# Mutating a minibinder against a cytochrome c domain-containing protein

The target is a cytochrome c domain-containing protein from Verrucomicrobiota.

Target sequence: MKRGQAVYNRTCLACHQPTGAGLPPVFPPLAGSEWVAMDASVAVRNIVNGMVGPVSVKGVTYNGMMPPVGGVSDKDIADVITYVRNSFGNSGAEVTEEEVKAIKAKYADRKTPWTAEELKKDGAAAK

Starting binder: ESRRERLRRTFEEQVRESRRTLEEQLAEEREEGGFSEEDEREAREEYERSLRIAIYLVERYLQ

Computed backbone of the complex, before any changes:
């Protein structure tokens, strides 16, 4: 949790804020986000490649982009996702460095940001 | 005041809050001996880079 908070503060905080509330309608919230609750592959893919296009979060539509997050190791990704999944009123399973490595390997050929539809199609099935 | 100016003002207030949050965490890590001076510098640099991205995205939305 402390390592994940440190990663959050240096890579996510500027957009998603200390409360995880984001900045509607520009930056979606992580607090109570259905996307945070999905399979870990969704968050990893978001961090690695970013996301473009419309996304609905808690009934509000955001239509911008989340750039890929640079400067983070596989362990940093695992730690920050675990932090987010257990902060802001969220509760979820720990994500391991090995899971992150496996997900990155599975999608290694992807070079461009994901759409919400693409993420949801695979992530929702993995419930 | 326009909706655009309110959003910009809100974002500027959030930037001040997020900077404070980062500095509080760095101070805590220093007290516990978890971060070197170099670690703190790198964390601030990464935060500032992510902040520049956030500013770009807000301004893009406001166009």
């Amino acid at each position: 949790m402390k390592r994940g908070q440190a990663v959050y503060n240096r890579t996510c905080l500027a957009c998603h804020q200390p409360t995880g509330a984001g900045l509607p309608p520009v930056f979606p919230p992580l607090a109570g986000s259905e996307w945070v609750a999905m399979d870990a592959s969704v968050a990893v893919r978001n961090i690695v490649n970013g996301m473009v296009g419309p996304v609905s979060v808690k009934g509000v539509t955001y239509n911008g982009m989340m750039p890929p997050v640079g400067g983070v190791s596989d362990k940093d990704i695992a730690d920050v996702i675990t932090y987010v999944r257990n902060s802001f009123g969220n509760s979820g399973a720990e994500v391991t460095e090995e899971e992150v490595k496996a997900i990155k390997a599975k999608y290694a050929d992807r070079k461009t940001p994901w759409t919400a539809e693409e993420l949801k199609k695979d992530g929702a099935a993995a419930k | 005041e326009s909706r655009r100016e309110r959003l910009r003002r809100t974002f500027e207030e959030q930037v001040r809050e997020s900077r404070r949050t980062l500095e509080e965490q760095l101070a805590e890590e220093r007290e516990e001996g978890g971060f070197s001076e170099e670690d703190e510098r790198e964390a601030r640099e990464e935060y500032e880079r992510s902040l520049r991205i956030a500013i770009y995205l807000v301004e893009r939305y406001l166009q």

Every structure here, and every gain or loss in binding, is a computational estimate rather than a measurement.

## 1. E29F/R49E/A54M/R60E

The starting binder is our first reference, the best design so far. Its A54, on helix 2, sits against target A14 and F27. Binder E29 and R60 graze target K2 and M65, respectively, while R49 has no lasting partner.

After these mutations, the binder is predicted to bind more loosely, so the reference stays. No reliable pose emerges, and I can only suggest that methionine crowds a space suited to alanine.

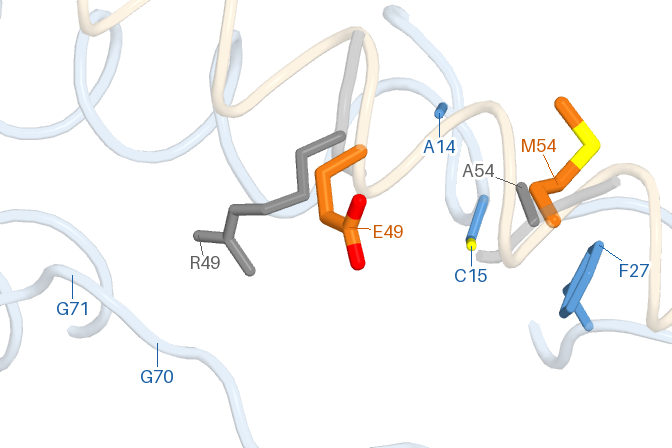
A54M and R49E near target A14, F27 and G71, with old side chains gray, new ones orange and target residues blue. These views use one predicted model apiece and draw its polar contacts as dashes; a bond that most other predictions lack is treated as absent in the text.

## 2. L7Y/F11H/S18N/E46L

On binder helix 1, L7 and F11 rest on target L23, and S18 on target L13. On helix 2, E46 forms a salt bridge with target R10.

The predicted interaction benefits, and this mutant becomes the reference. Y7 spreads across the target's L23–V26 loop and hydrogen-bonds to the L23 backbone, while H11 stays on L23. N18 hydrogen-bonds to target Q17 and the L13 backbone. L46 lies against target R10 and T11, and binder E29 takes over the salt bridge. The wider loop coverage and added hydrogen bonds plausibly share the credit.

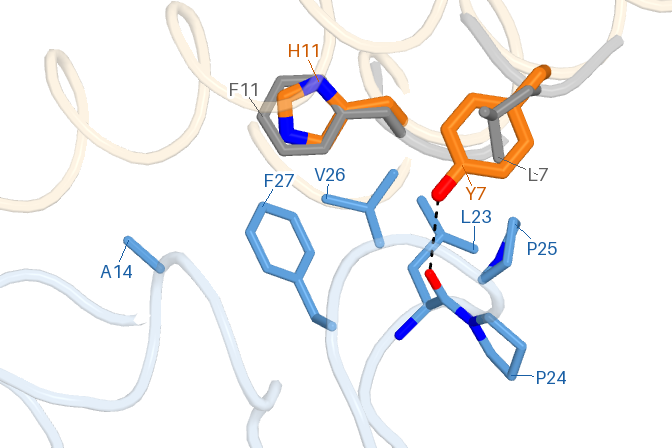
L7Y and F11H beside target L23, P24, P25 and V26.

## 3. E29D/A54G/R60E

Binder E29 now pairs with target R10, A54 touches target A14 and F27, and R60 brushes target M65.

Swapped into the reference, these changes severely impair predicted binding and are dropped. The complex cannot be modelled with confidence. Aspartate may be too short to reach R10, and glycine both removes a packing methyl group and tends to destabilize helices.

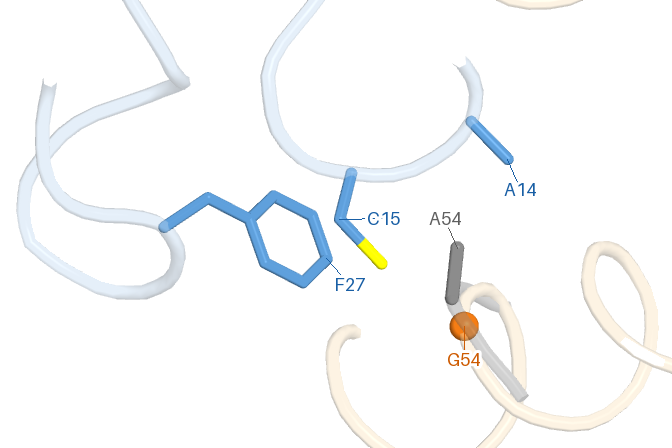
A54G, laid onto the reference pose, with target A14, C15 and F27.

## 4. Q25L/L46N/I53E

Binder Q25 touches target A6 and hydrogen-bonds to N9. Binder L46 leans on target R10 and T11, and I53 on target P67.

This mutant is expected to bind more loosely, so the reference stands. L25 touches N9 but cannot hydrogen-bond, N46 retains only R10, and E53 puts a charge against P67. A few contacts appear elsewhere, but binder E29 loses its salt bridge. Polar and nonpolar groups seem to have moved to less suitable surroundings.

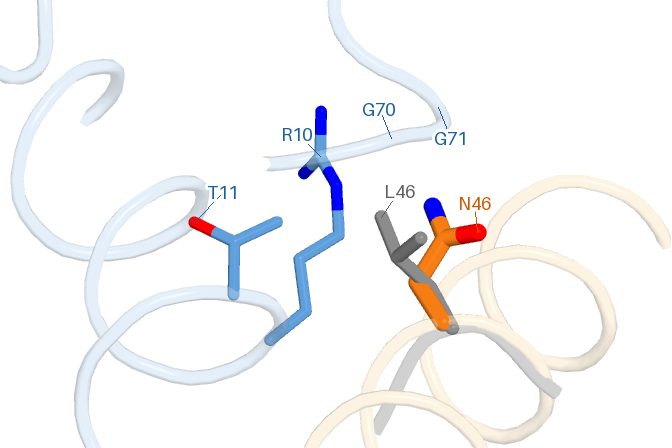
L46N near target R10, T11, G70 and G71.

## 5. E29W/A43S

Both binder positions address target R10: E29 through its charge, A43 through packing from helix 2.

The modelled interaction suffers badly, and the pair is discarded. With no dependable pose to inspect, my inference is that a bulky, neutral tryptophan is a poor substitute for the carboxylate, though the serine may contribute.

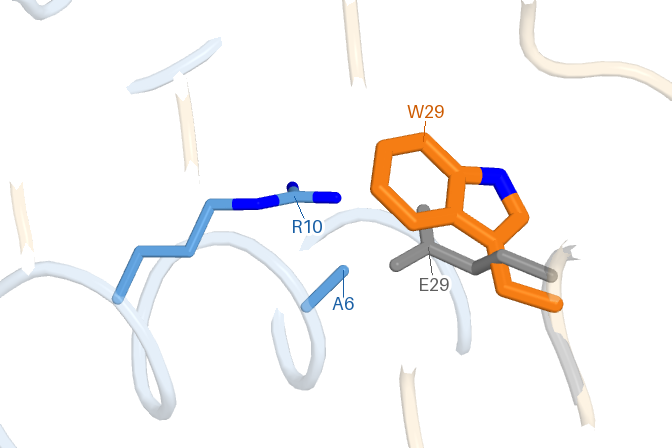
E29W, superposed on the reference pose, near target A6 and R10.

## 6. H11F/Q14N/Q25R/Y47F

Binder H11 and Q14 touch target L23, with Q14 also hydrogen-bonding to target Q17. Binder Q25 hydrogen-bonds to target N9, and Y47 makes a backbone-to-backbone hydrogen bond with target R10.

These changes are predicted to impair binding heavily, and we keep the reference. The pose is too uncertain to read. Arginine at 25 would bring positive charge near target K2 and R10, and asparagine at 14 may fall short of its partners.

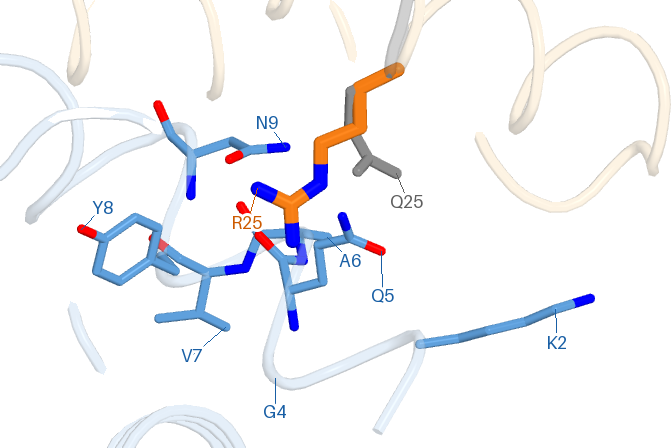
Q25R, placed on the reference pose, near target K2, A6 and N9.

## 7. Y7K/L26I/A54I/Y61V

Binder Y7 covers the target's L23–V26 loop, and Y61 meets P25 and V26 of that loop from helix 2. Binder A54 faces target A14 and F27, while L26 makes no regular contact.

After the mutations, the binder is predicted to bind far more loosely, and none is retained. No convincing pose is found. Removing both aromatic rings from the loop could be costly, and a branched isoleucine may not fit at 54.

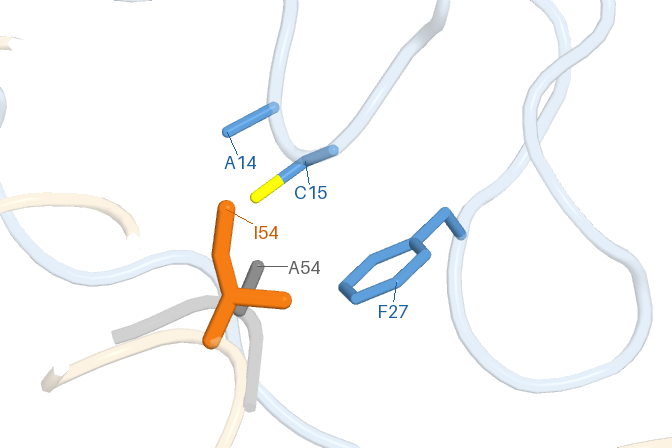
A54I, overlaid on the reference pose, with target A14, C15 and F27.

## 8. Q14L/Y47F

Binder Q14 lies against target Q17 and L23, hydrogen-bonding to the former. Binder Y47 holds target R10 through its backbone.

The computed interaction benefits, giving a new reference. L14 keeps both neighbours without the hydrogen bond, and F47 keeps the backbone bond, which needs no hydroxyl. Binder L51 gains contact with target A14, although E29's salt bridge and N18's bond to the target L13 backbone disappear. Leucine may simply be a better hydrophobic partner for L23, but the two mutations cannot be separated.

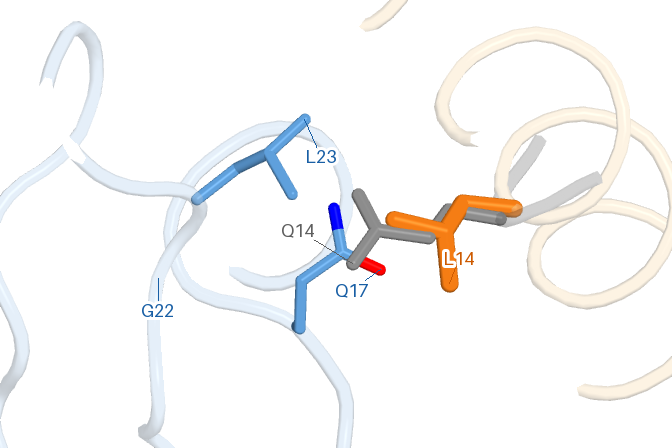
Q14L beside target Q17, G22 and L23.

## 9. E13A/T21V

Both sit on binder helix 1, where E13 has no settled contact and T21 touches target L13.

Swapped into the reference, the pair boosts predicted binding and is carried forward. V21 reaches target L13 and P18, while A13 still has no partner. Target R10 regains binder E29 and A43, and its backbone hydrogen-bonds to binder S50. Exchanging threonine's hydroxyl for a methyl probably suits this nonpolar patch, and alanine may steady the helix.

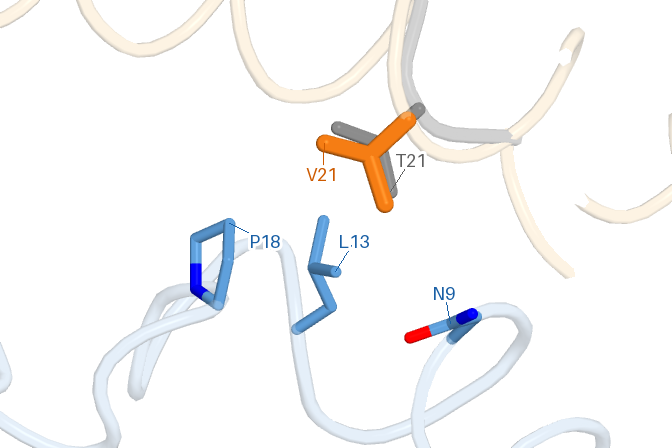
T21V near target N9, L13 and P18.

## 10. L46A/F47Y

Binder L46 now only skims target R10, G70 and G71, and F47 makes the backbone bond to R10.

This mutant is predicted to bind more loosely and is set aside. A46 just grazes R10, and Y47 preserves the backbone bond. Further along helix 2, binder L51 loses target A14 and binder A54 loses target F27, suggesting that the helix seats less well.

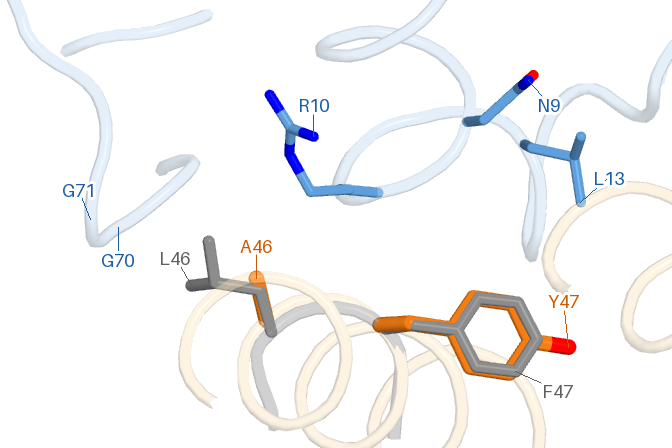
F47Y and L46A near target R10, L13, G70 and G71.

## 11. N18Q/L51A/Y61I

Binder N18 touches target L13 and hydrogen-bonds to Q17. Binder L51 covers target A14, and Y61 rests on target P25 and V26.

The predicted interaction suffers greatly, leaving the reference in place. No trustworthy pose results. The longer glutamine may misplace its amide, while the other two mutations shrink side chains that cover nonpolar surface.

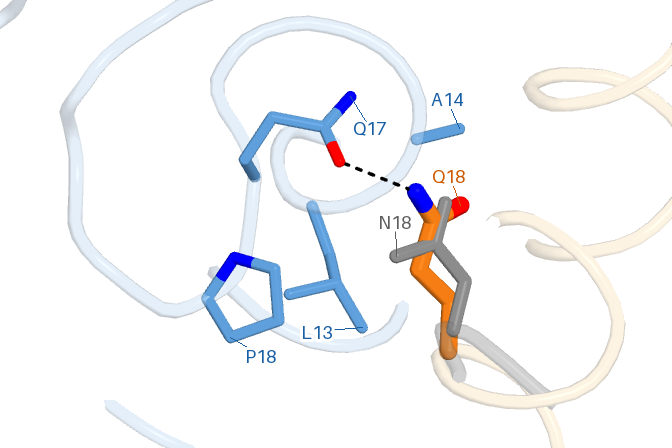
N18Q beside target L13, A14, Q17 and P18.

## 12. R3P/L22F/L26V/L57Q

Binder R3 and L26 have no persistent contacts, L22 grazes target N9, and L57 lies on target F27 and M65.

Together these changes boost modelled binding, and the mutant becomes the reference. Q57 stays on F27 and adds a hydrogen bond to the M65 backbone. F22 lightly touches target N9, R10 and L13, while P3 and V26 of the binder remain uninvolved. Glutamine's ability both to pack and to satisfy a backbone group is an attractive explanation, though it is not tested alone.

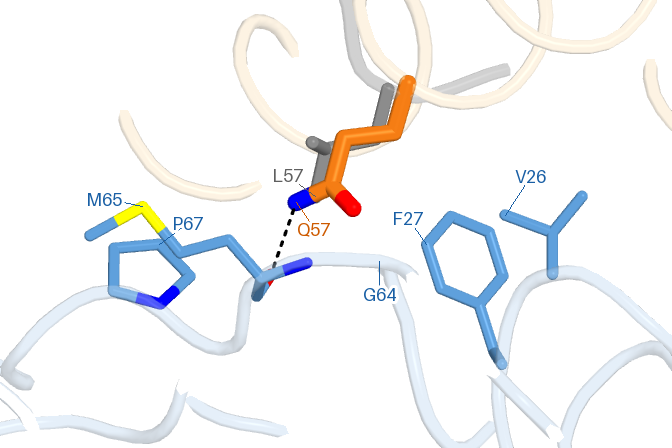
L57Q near target F27, M65 and P67.

## 13. Y7L/L14N/Q25R/Q57L

Binder Y7, Q25 and Q57 hydrogen-bond to the target's L23 backbone, N9 and M65 backbone, respectively. Binder L14 sits against target Q17 and L23.

After these mutations, the binder is expected to bind much more loosely, and we leave them behind. The pose is unreliable. Neither leucine side chain can hydrogen-bond, and asparagine at 14 and arginine at 25 recur from mutant 6, making both suspects.

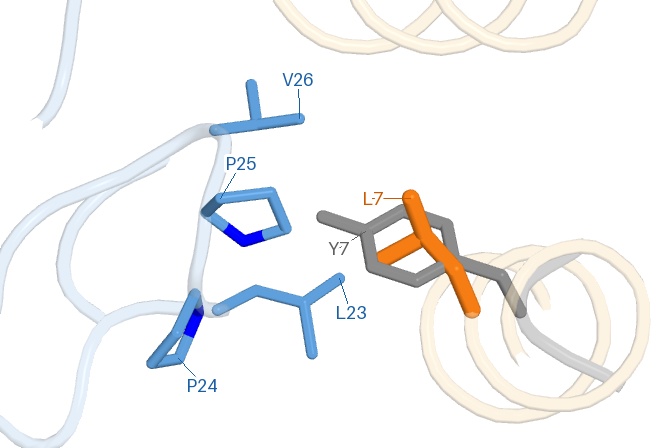
Y7L, laid onto the reference pose, beside target L23, P24, P25 and V26.

## 14. E17L/E45R/E59R

Binder E17 just brushes target P18. E45 and E59, on binder helix 2, have no consistent contact with the target.

The interaction is predicted to benefit, and this mutant takes over as reference. L17 settles onto P18, a sensible pairing of leucine with a nonpolar proline ring. Neither arginine finds a steady partner, so contacts cannot explain any contribution from them.

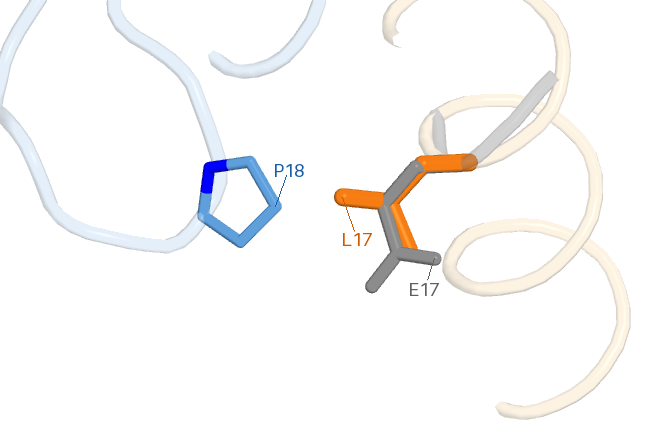
E17L beside target P18.

## 15. Y7F/L14M/V21Y/L46P

Binder Y7 spans the target's L23–V26 loop and bonds to its backbone. Binder L14 touches target Q17 and L23, V21 touches target L13, and L46 meets target T11 and G71.

Swapped in, the set sharply impairs computed binding and is not kept. F7 loses the hydrogen bond and P24, while M14 keeps its partners. Y21 adds target P18 and a hydrogen bond to target Q5, but binder L17 comes off P18. P46 touches only target R10. The missing hydroxyl and a proline within helix 2 are both plausible causes.

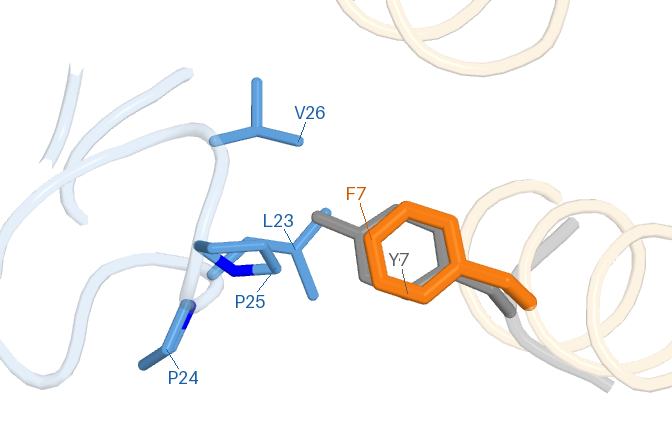
Y7F against target L23, P24, P25 and V26.

## 16. Y7F/L14I/L17P/A43V

Binder Y7 and L14 share target L23, L17 covers target P18, and A43 abuts target R10.

This mutant is predicted to bind far more loosely, so the reference holds. F7 and P17 have no stable contacts, I14 retains only L23, and V43 stays on R10. Binder H11 also leaves L23, and E29's salt bridge goes. Since phenylalanine still reaches the loop in mutant 15, I suspect that the proline distorts helix 1.

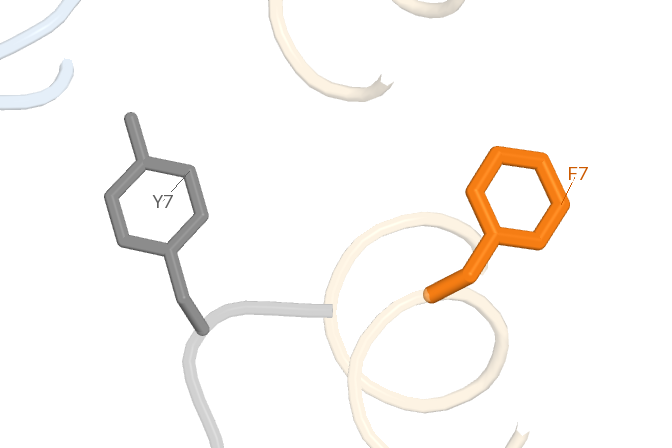
Y7F, with the old binder laid onto the new pose and no target residue close enough to draw.

## 17. E29N/A43F/L46A

Binder E29 and A43 both engage target R10, while L46 lies on target T11 and G71.

The modelled interaction suffers, and the reference is unchanged. N29 merely brushes target A6, F43 touches target A6 and R10, and A46 touches only R10. Binder R49 gains a hydrogen bond to the target P68 backbone, apparently too little to offset the lost salt bridge and leucine packing.

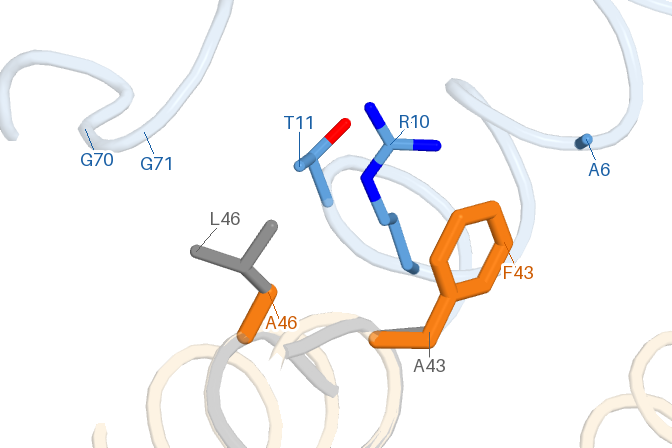
L46A and A43F near target A6, R10, T11 and G71.

## 18. Q25M/E32K

Binder Q25 lies against target A6 and N9, hydrogen-bonding to N9, and E32 forms a salt bridge with target K2.

Introduced into the reference, this pair is expected to impair binding severely, and it is rejected. M25 keeps the packing without the hydrogen bond, and K32 has no lasting contact. Binder E28 picks up K2, but E29 and A43 both lose target R10. Reversing a charge beside this basic target helix probably hurts, as may losing the amide.

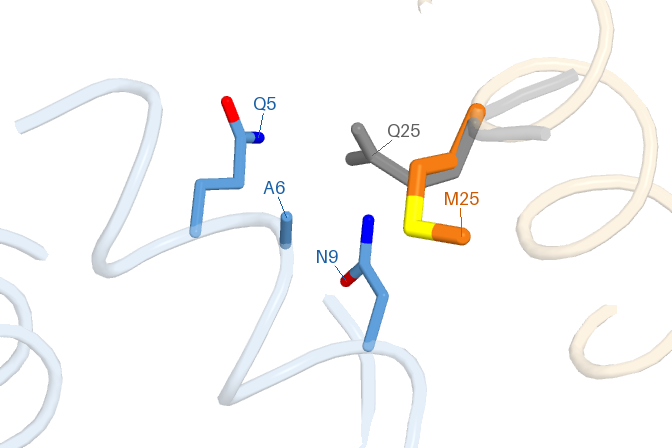
Q25M near target Q5, A6 and N9.

## 19. E29N/F47Y/S50T/Y61H

Binder E29 pairs with the target R10 side chain, while F47 and S50 hydrogen-bond to its backbone. S50 also touches target T11, and binder Y61 rests on target P25 and V26.

After these mutations, the binder is predicted to bind far more loosely, and they are dropped. No pose is credible enough to interpret. Asparagine removes the charge at 29, threonine may crowd R10 and T11, and histidine offers the loop a smaller, more polar ring.

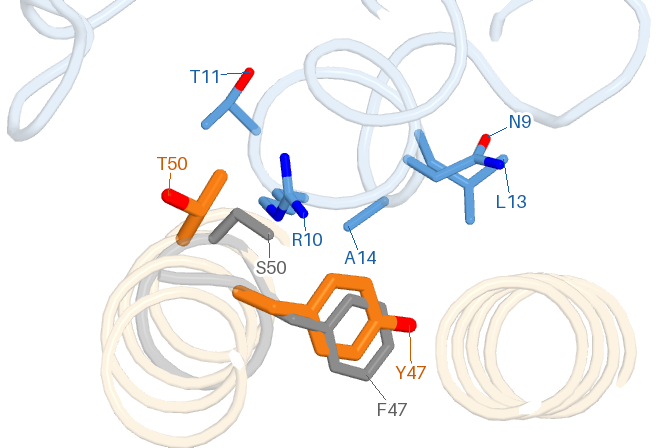
S50T and F47Y, superposed on the reference pose, near target R10, T11 and L13.

## The resulting design

The best design is mutant 14, which accumulates the mutations of mutants 2, 8, 9, 12 and 14. It is predicted to bind far better than the starting binder, with a confidently modelled interface.

Final binder: ESPRERYRRTHEALVRLNRRVFEEQVAEEREEGGFSEEDEREARRLFERSLRIAIYQVRRYLQ

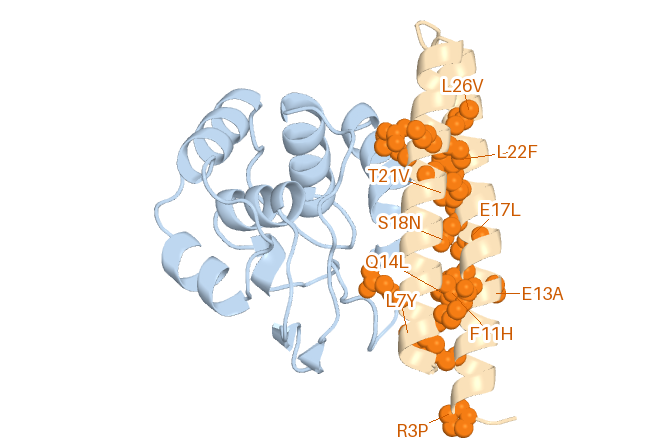
The whole final complex, with the target pale blue, the binder pale orange and side chains that differ from the start as orange spheres.

## What this target wants

Because the mutations come in groups, each preference is an inference. The predictions favor aromatic cover for the target's L23–V26 loop: tyrosine at binder position 7, whose hydroxyl can reach the backbone, and another at 61. They favor moderately sized hydrophobic side chains at binder 14, 17 and 21, over target L23, P18 and L13, and leucines at 46 and 51, over target T11 and A14. Beside target A14 and F27, binder A54 fares better than any larger or smaller replacement tried.

Among polar contacts, the models prefer amides at binder 18, 25 and 57, facing target Q17, N9 and the M65 backbone. Glutamates at binder 29 and 32 answer target R10 and K2, while binder F47 and S50 hold the R10 backbone.

The predictions disfavor removing the charge at binder 29, putting positive charge at 25 or 32, stripping the tyrosines from the loop, and placing proline in the body of either helix.